Mutating a nanobody against small nuclear ribonucleoprotein G

A loop methionine on the target, small nuclear ribonucleoprotein G, stood out at this site: the starting nanobody gathered framework side chains around it and hydrogen-bonded to its backbone through CDR3. All structures and effects on binding described here were computed, not measured.

Target sequence: MSKAHPPELKKFMDKKLSLRLNGGRHVQGILRGFDPFMNLVLDESTGDHQNNIGMVVIRGNSIIMLEALERV

Starting nanobody: EVQLVESGGGVVQPGRSLRLSCAASGFTFSDYSMHWVRQAPGKGLEWIGNIFPGGYTMYNPSLKSLVTISRDDSTNTLYLQMNSLRAEDTAIYYCARTSGPGDPTMQLAYWGKGTLVTVSS

Modelled complex:
Amino acid sequence: MSKAHPPELKKFMDKKLSLRLNGGRHVQGILRGFDPFMNLVLDESTGDHQNNIGMVVIRGNSIIMLEALERV
Amino acid sequence: EVQLVESGGGVVQPGRSLRLSCAASGFTFSDYSMHWVRQAPGKGLEWIGNIFPGGYTMYNPSLKSLVTISRDDSTNTLYLQMNSLRAEDTAIYYCARTSGPGDPTMQLAYWGKGTLVTVSS
């Protein structure tokens, strides 16, 4: 289980993240917000087919794995 | 049809407070997460925060102490309270709704036309 908790998420603000979600879904985007429950807001997001999906909300309970794609 | 109409913008002096409203129609307002997003001149979009069904709020950590989001489900209205306004808060302020509770993308798919707030001395 590779979930960061909220203090660690603060260092990822404005950094590109890669998320693996329930149901085999994958999303990448720039972290713009979070809360203690790992709900996230991402911007400039791309989905499973590298399609642009813009600004999205990711529910914390959907996240299987989270990875930073940029140095923090 | 989904409609979101922001209001309450205008010219304000630095240090003042301002409350923006977003009137929603065309959907069951109480079922949706609602968001505020702003865009300063020549800049990209900056997410301010959101309020979930039932009233739980999330905020952009850099704005958390300056803003409060609320909703009134009986009047289908979303609010943004902003305090201690500064010149960098000059922007077009948008309200937005997610694509739908069953849509796995959870995009902010519906946007108002925005209301301009200018903070100038």
């Amino acid at each position: 289980m590779s979930k960061a908790h909220p203090p660690e998420l603060k260092k990822f603000m404005d950094k590109k993240l890669s998320l693996r979600l329930n149901g085999g879904r994958h999303v990448q985007g720039i972290l713009r917000g979070f809360d203690p429950f790992m709900n996230l807001v991402l911007d400039e997001s791309t989905g499973d087919h590298q399609n642009n999906i813009g600004m999205v909300v990711i529910r914390g309970n959907s996240i299987i794995m989270l990875e930073a794609l940029e140095r923090v | 049809e989904v409609q979101l109409v922001e209001s309450g913008g205008g010219v304000v002096q630095p240090g003042r407070s301002l409350r923006l409203s977003c009137a929603a129609s065309g959907f069951t307002f109480s079922d949706y997460s609602m968001h505020w997003v702003r865009q300063a001149p020549g800049k990209g979009l900056e997410w301010i925060g959101n309020i979930f069904p039932g009233g739980y709020t999330m905020y952009n950590p850099s704005l958390k102490s300056l803003v409060t989001i609320s909703r009134d489900d009986s009047t289908n209205t979303l609010y943004l309270q902003m305090n201690s306004l500064r010149a960098e808060d000059t922007a077009i302020y948008y309200c937005a709704r997610t694509s739908g509770p069953g849509d796995p993308t959870m995009q902010l798919a519906y946007w108002g036309k925005g209301t301009l707030v200018t903070v100038s001395s």

Numbering is sequential along each chain and follows no antibody scheme. The methionine, target M55, lay against binder V37, W47 and L108. The backbones of binder L108 and M106 paired with those of target M55 and V57, while CDR2 covered target F34, D35, F37, N39 and R59. Each design was made from the template, meaning the best design so far, and all mutations were in the binder.

Variant Q107->L had a far lower predicted affinity than the template. In CDR3, the glutamine had rested on target I53 and V56 and hydrogen-bonded to the I53 backbone. A leucine side chain cannot make that bond, and the variant could not be placed reliably on the target. The starting design remained the template.

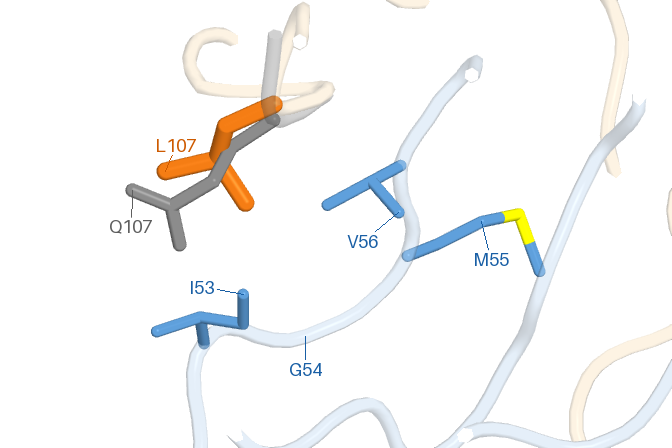
Q107->L beside target I53, G54, M55 and V56, with the old side chain in gray, the new one in orange and target residues in blue. Here and below, any dashes link polar atoms that lie close in one sampled model; the discussion ignores those that don't recur across predictions.

Versus the template, the design with F52->V and Y56->N was probably a much weaker binder. In CDR2, F52 had touched target R59, while Y56 had hydrogen-bonded to target D35 and leaned on F37. With both rings replaced by smaller groups, no dependable binding mode emerged. The two effects could not be separated, and neither mutation was kept.

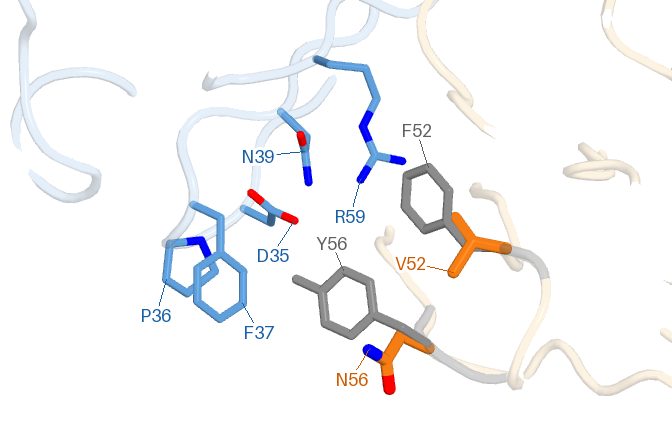
F52->V and Y56->N overlaid on the earlier pose, near target D35, F37, N39 and R59.

Under T105->Y, predicted binding to the target was better. The CDR3 threonine had only grazed target R25 and V56. Tyrosine reached target V27, G47 and I53 and hydrogen-bonded to D48 and the H26 backbone, although binder Q107 lost its bond to target I53. Covering this largely nonpolar patch probably outweighed the loss, and the design became the template.

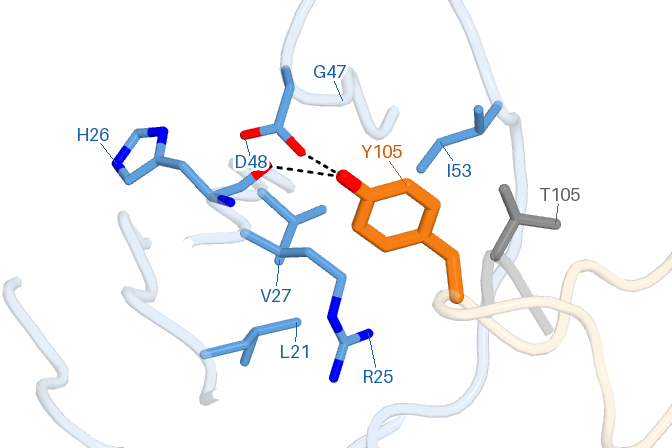
T105->Y among target R25, H26, V27, G47, D48 and I53.

With F52->W and L108->K, modelled binding weakened sharply. Binder F52 had only light contacts in this template, whereas L108 in CDR3 held target M55 through packing and a backbone hydrogen bond. A charge may have been unwelcome beside that methionine, but the variant had no trustworthy pose and either mutation could have contributed. The pair was dropped.

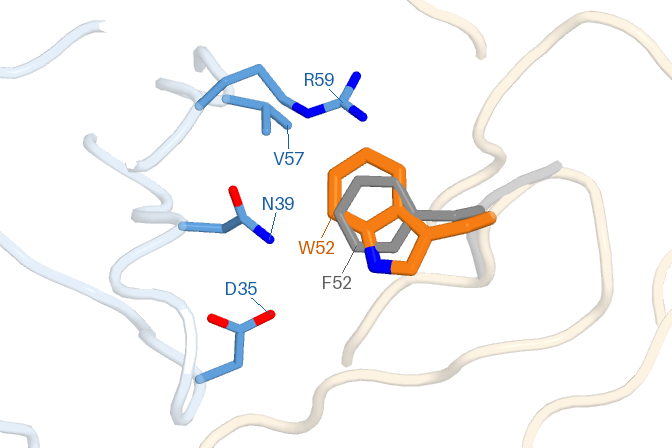
F52->W superimposed on the earlier pose, with target D35, N39, V57 and R59.

Variant G102->N was similar to the template in predicted affinity. The CDR3 glycine had made no lasting contact, and asparagine merely brushed target R59. Binder Y105 gained packing on target I58 but lost its bonds to H26 and D48, while binder Q107 recovered its bond to target I53. These shifts may have cancelled out, and glycine was retained.

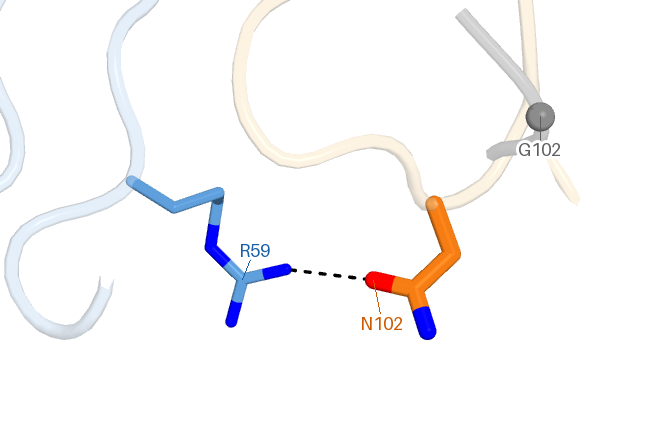
G102->N near target R59, with the old binder laid onto the new pose.

Compared with the template, the design with M58->H and Q107->L was predicted to be a far weaker binder. M58 in CDR2 had lain across target F34, D35 and N39, and binder Q107 against target I53 and V56. No reliable complex was obtained. Q107->L had already been damaging alone, so the histidine's share was unknown, and both were discarded.

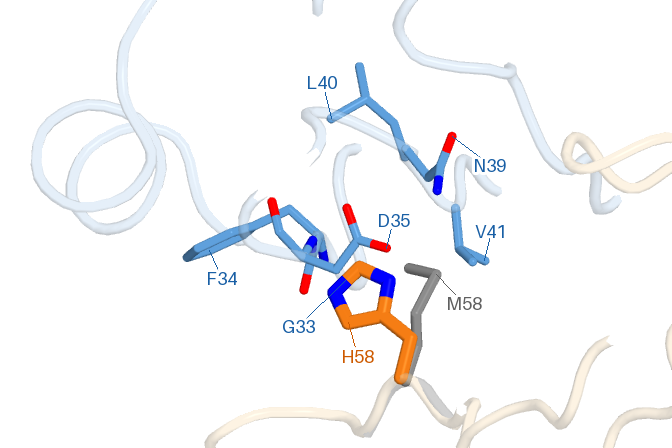
M58->H overlaid on the earlier pose, beside target F34, D35, N39 and V41.

Under Q107->K, computed binding was essentially unaffected. Lysine only skimmed target I53, M55 and V56, giving up the glutamine's closer packing, while binder M58 picked up target L40. Since lysine was tolerated and leucine was not, a long side chain with a polar tip seemed to matter more here than tight packing. The template kept Q107.

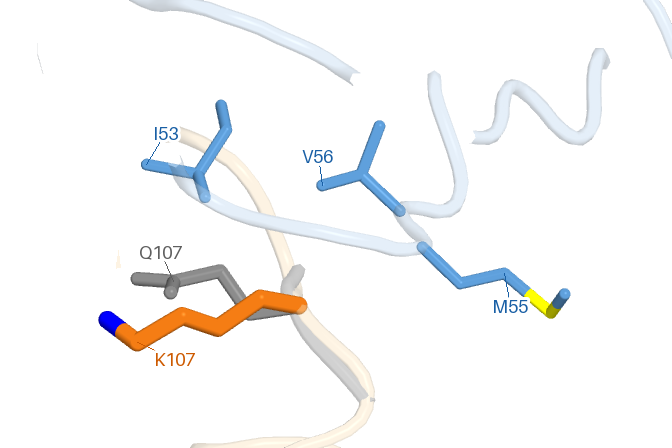
Q107->K next to target I53, M55 and V56.

With M58->I, predicted binding weakened greatly. Methionine had spanned target F34, D35 and N39, but isoleucine touched only D35. Both residues are hydrophobic and similar in size, which suggested that this surface needed the reach and flexibility of an unbranched chain. The mutation was dropped.

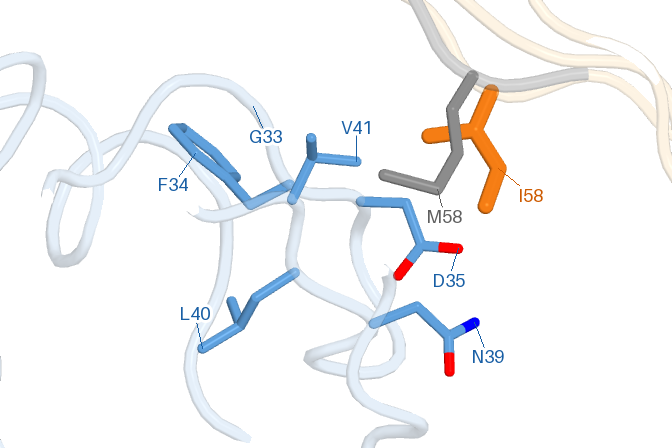
M58->I with target F34, D35, N39 and their neighbours.

Variant Y56->G had a lower predicted affinity than the template. The tyrosine had rested against target F37, and glycine offered no steady contact in its place. Farther away, binder P104 lost target R25 and binder Y105 lost its bond to the target H26 backbone. Lost aromatic packing, perhaps with a looser CDR2, was the likely cost. Y56 stayed.

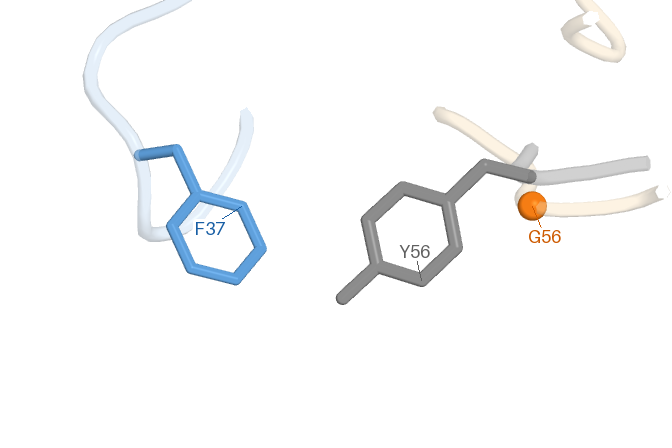
Y56->G beside target F37.

Versus the template, the M106->E variant was predicted to be the stronger binder. This CDR3 position kept its backbone hydrogen bond with target V57 but stopped packing against it. Binder D103 gained a salt bridge to target R25 and binder P104 reached target L21, while binder Y105 lost its bonds to target H26 and D48. An acid plausibly suited the neighbourhood of target R59, but the glutamate made no salt bridge in this model, so the benefit may have been indirect. The design became the template.

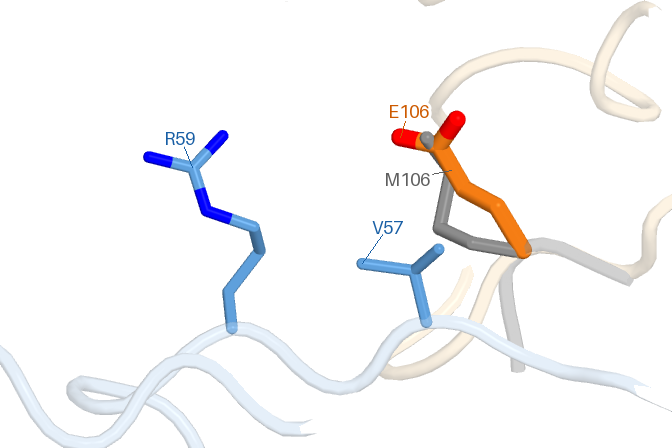
M106->E alongside target V57 and R59.

Under the reversion Y105->T, modelled binding was worse. In this template, tyrosine hydrogen-bonded to target R25 and covered V27, I53, V56 and I58. Threonine kept only target V27 and I58, apparently falling short of the rest of the hydrophobic patch. Tyrosine was retained.

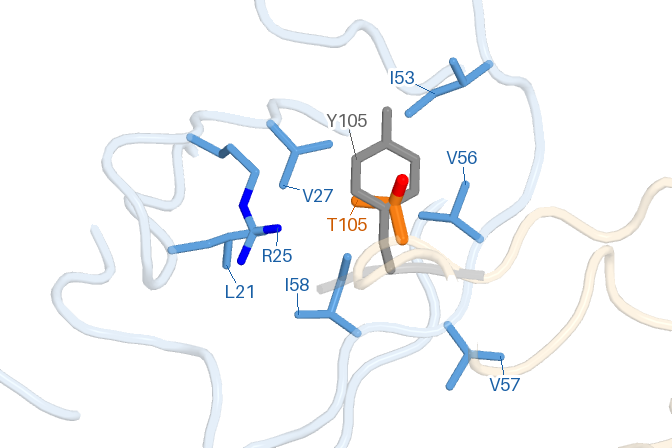
Y105->T among target R25, V27, I53, V56 and I58.

With Y105->P, predicted binding held steady. Proline lost the hydrogen bond to target R25 and the packing on V27 and I58, yet still met I53 and V56. Binder P104 traded target R25 for S62. The contrast with threonine suggested that the target I53 side of the patch counted most. The template was unchanged.

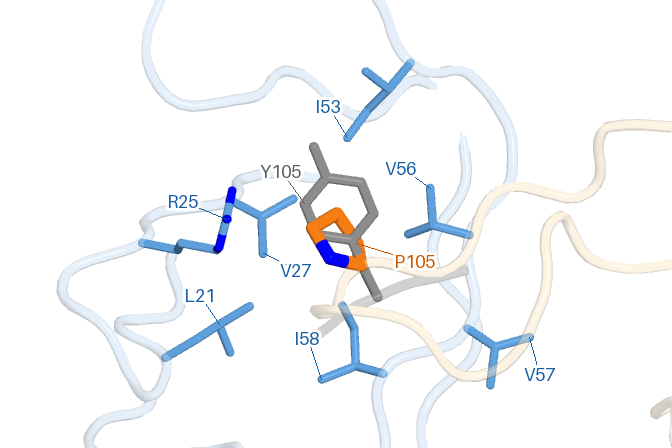
Y105->P with target R25, V27, I53, V56 and I58.

Variant M58->W had a much lower computed affinity than the template. Tryptophan hydrogen-bonded to the target F34 backbone and touched F34, D35 and P36, but no longer N39. Binder E106 gained a salt bridge to target R59, while binder Y56 lost its bond to target D35 and its packing on F37. The bulky ring probably disturbed its CDR2 neighbour, at a cost the new contacts did not repay. Methionine stayed.

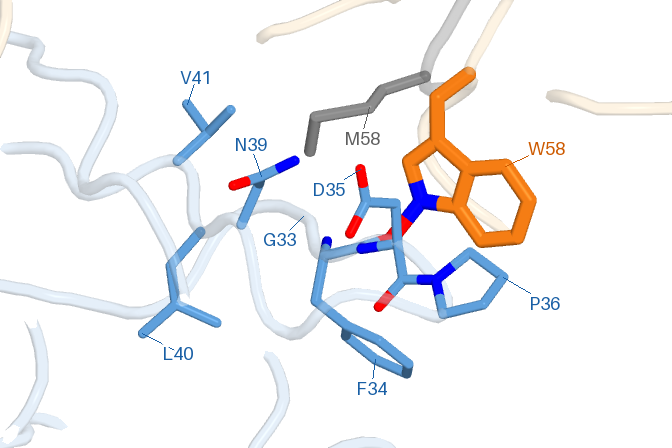
M58->W beside target F34, D35, P36 and N39.

Against the template, the D103->Q variant was probably an equally good binder. The CDR3 aspartate's salt bridge to target R25 gave way to a faint contact, and framework residue L45 gained packing on target M55. The bridge therefore looked dispensable, as exposed ion pairs often are. The mutation was not carried forward.

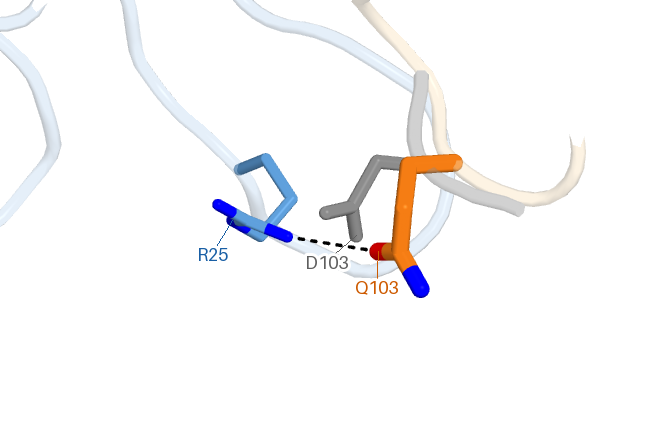
D103->Q near target R25.

Under E106->L, binding was predicted to be worse. Leucine preserved the backbone bond with target V57 and added packing on V57 and R59. The surrounding changes seen with glutamate were reversed: binder D103 lost its bridge to target R25, binder P104 left target L21, and binder Y105 bonded again to target H26 and D48. With both leucine and methionine behind glutamate, charge seemed more useful here than hydrophobic contact. E106 was kept.

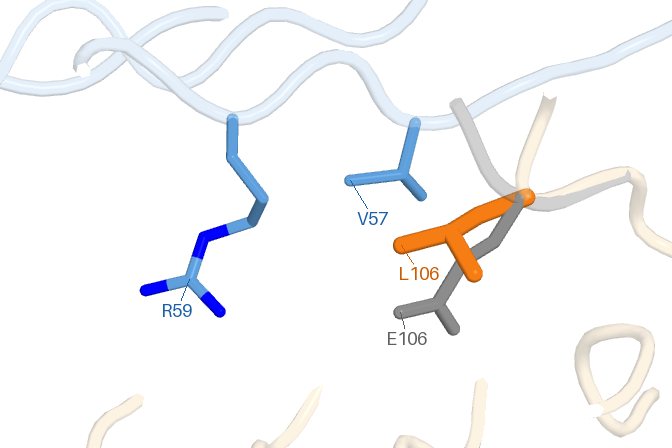
E106->L alongside target V57 and R59.

With F52->P, expected binding weakened severely. Phenylalanine had lain against target V57 and R59, whereas proline made no lasting contact. Binder Y56 also lost packing on target D35, and binder Q107 on target I53, although binder L45 gained target M55. Besides removing the ring, proline may have distorted the CDR2 backbone. It was discarded.

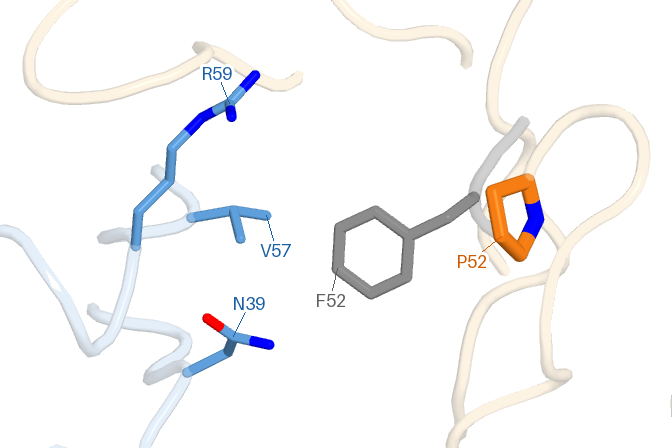
F52->P near target N39, V57 and R59.

Variant Y105->R had a predicted affinity similar to the template's. Arginine gave up target V56 but stretched over L21, R25, V27, I53 and I58, bonded to the H26 backbone and formed a salt bridge with D48. Binder F52 also gained target N39. Repulsion from the nearby target R25 may have offset these additions, and the template kept tyrosine.

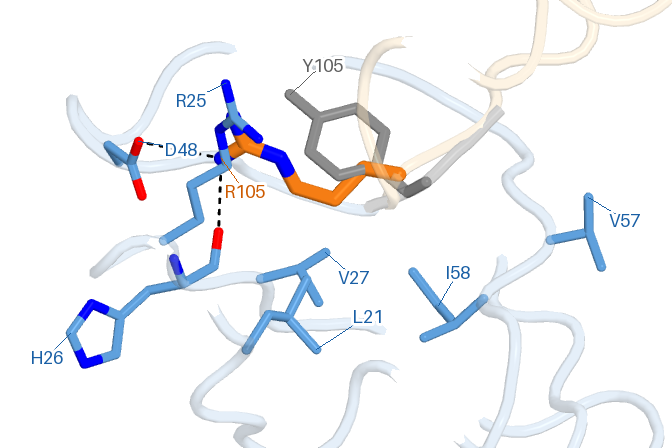
Y105->R among target L21, R25, H26, V27, D48 and I58.

Versus the template, the design with S33->I and F52->W was predicted to be the stronger binder. In CDR1, serine had made no steady contact, and isoleucine lightly brushed target V57 and R59. Tryptophan kept the phenylalanine's packing on those residues and extended it to target N39. Binder E106 gained a salt bridge to target R59 and binder L108 reached target V56, while binder Y105 lost target V27. The larger side chains may have filled the space around target R59, though neither was tested alone. The result also pointed to L108->K as the likelier cause of the earlier loss with F52->W, albeit on a different template. Both mutations were kept.

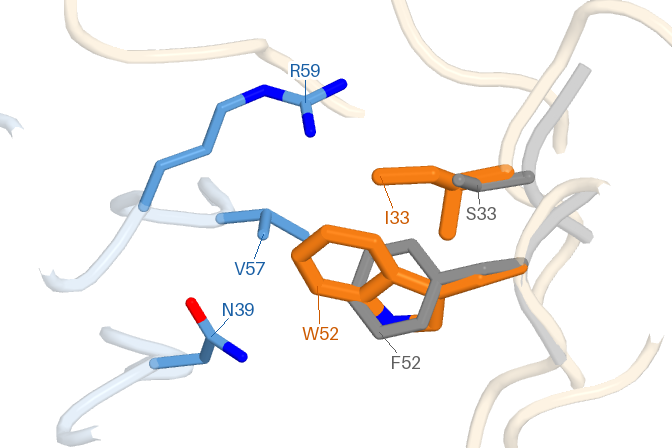
S33->I and F52->W with target N39, V57 and R59.

This last design was the best overall, carrying S33->I, F52->W, T105->Y and M106->E. Its predicted binding was far better than that of the starting nanobody, and its interface was modelled with confidence.

Final nanobody: EVQLVESGGGVVQPGRSLRLSCAASGFTFSDYIMHWVRQAPGKGLEWIGNIWPGGYTMYNPSLKSLVTISRDDSTNTLYLQMNSLRAEDTAIYYCARTSGPGDPYEQLAYWGKGTLVTVSS

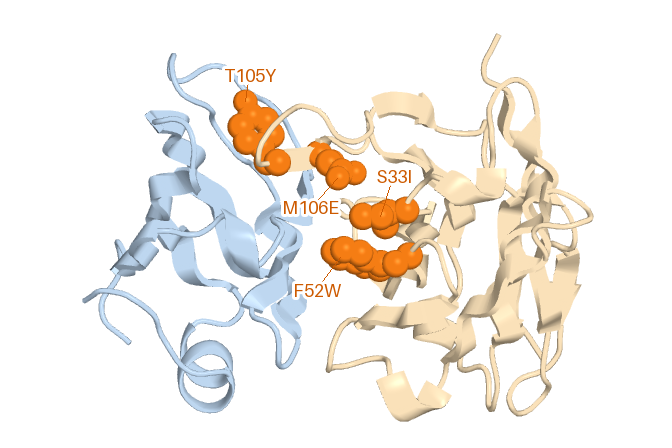
The whole final complex, with the target in pale blue, the binder in pale orange and the side chains that differ from the start as orange spheres.

The predictions favored a binder whose CDR3 backbone, at positions 106 and 108, paired with target V57 and M55, with hydrophobic binder residues V37, W47 and L108 around that methionine. In CDR3 they preferred glutamate at 106 near target R59, a long polar side chain at 107, and a residue at 105 able to reach target I53, where tyrosine, proline and arginine served about equally. Binder positions 102 and 103 tolerated the amides tried. In CDR2 they favored methionine at 58, tyrosine at 56 against target F37, and an aromatic ring at 52 over target V57 and R59, best as tryptophan together with isoleucine at 33 in CDR1. They argued against removing the CDR2 rings, branching or bulk at 58, threonine at 105, hydrophobic side chains at 106 or 107 and, less certainly, a charge at 108.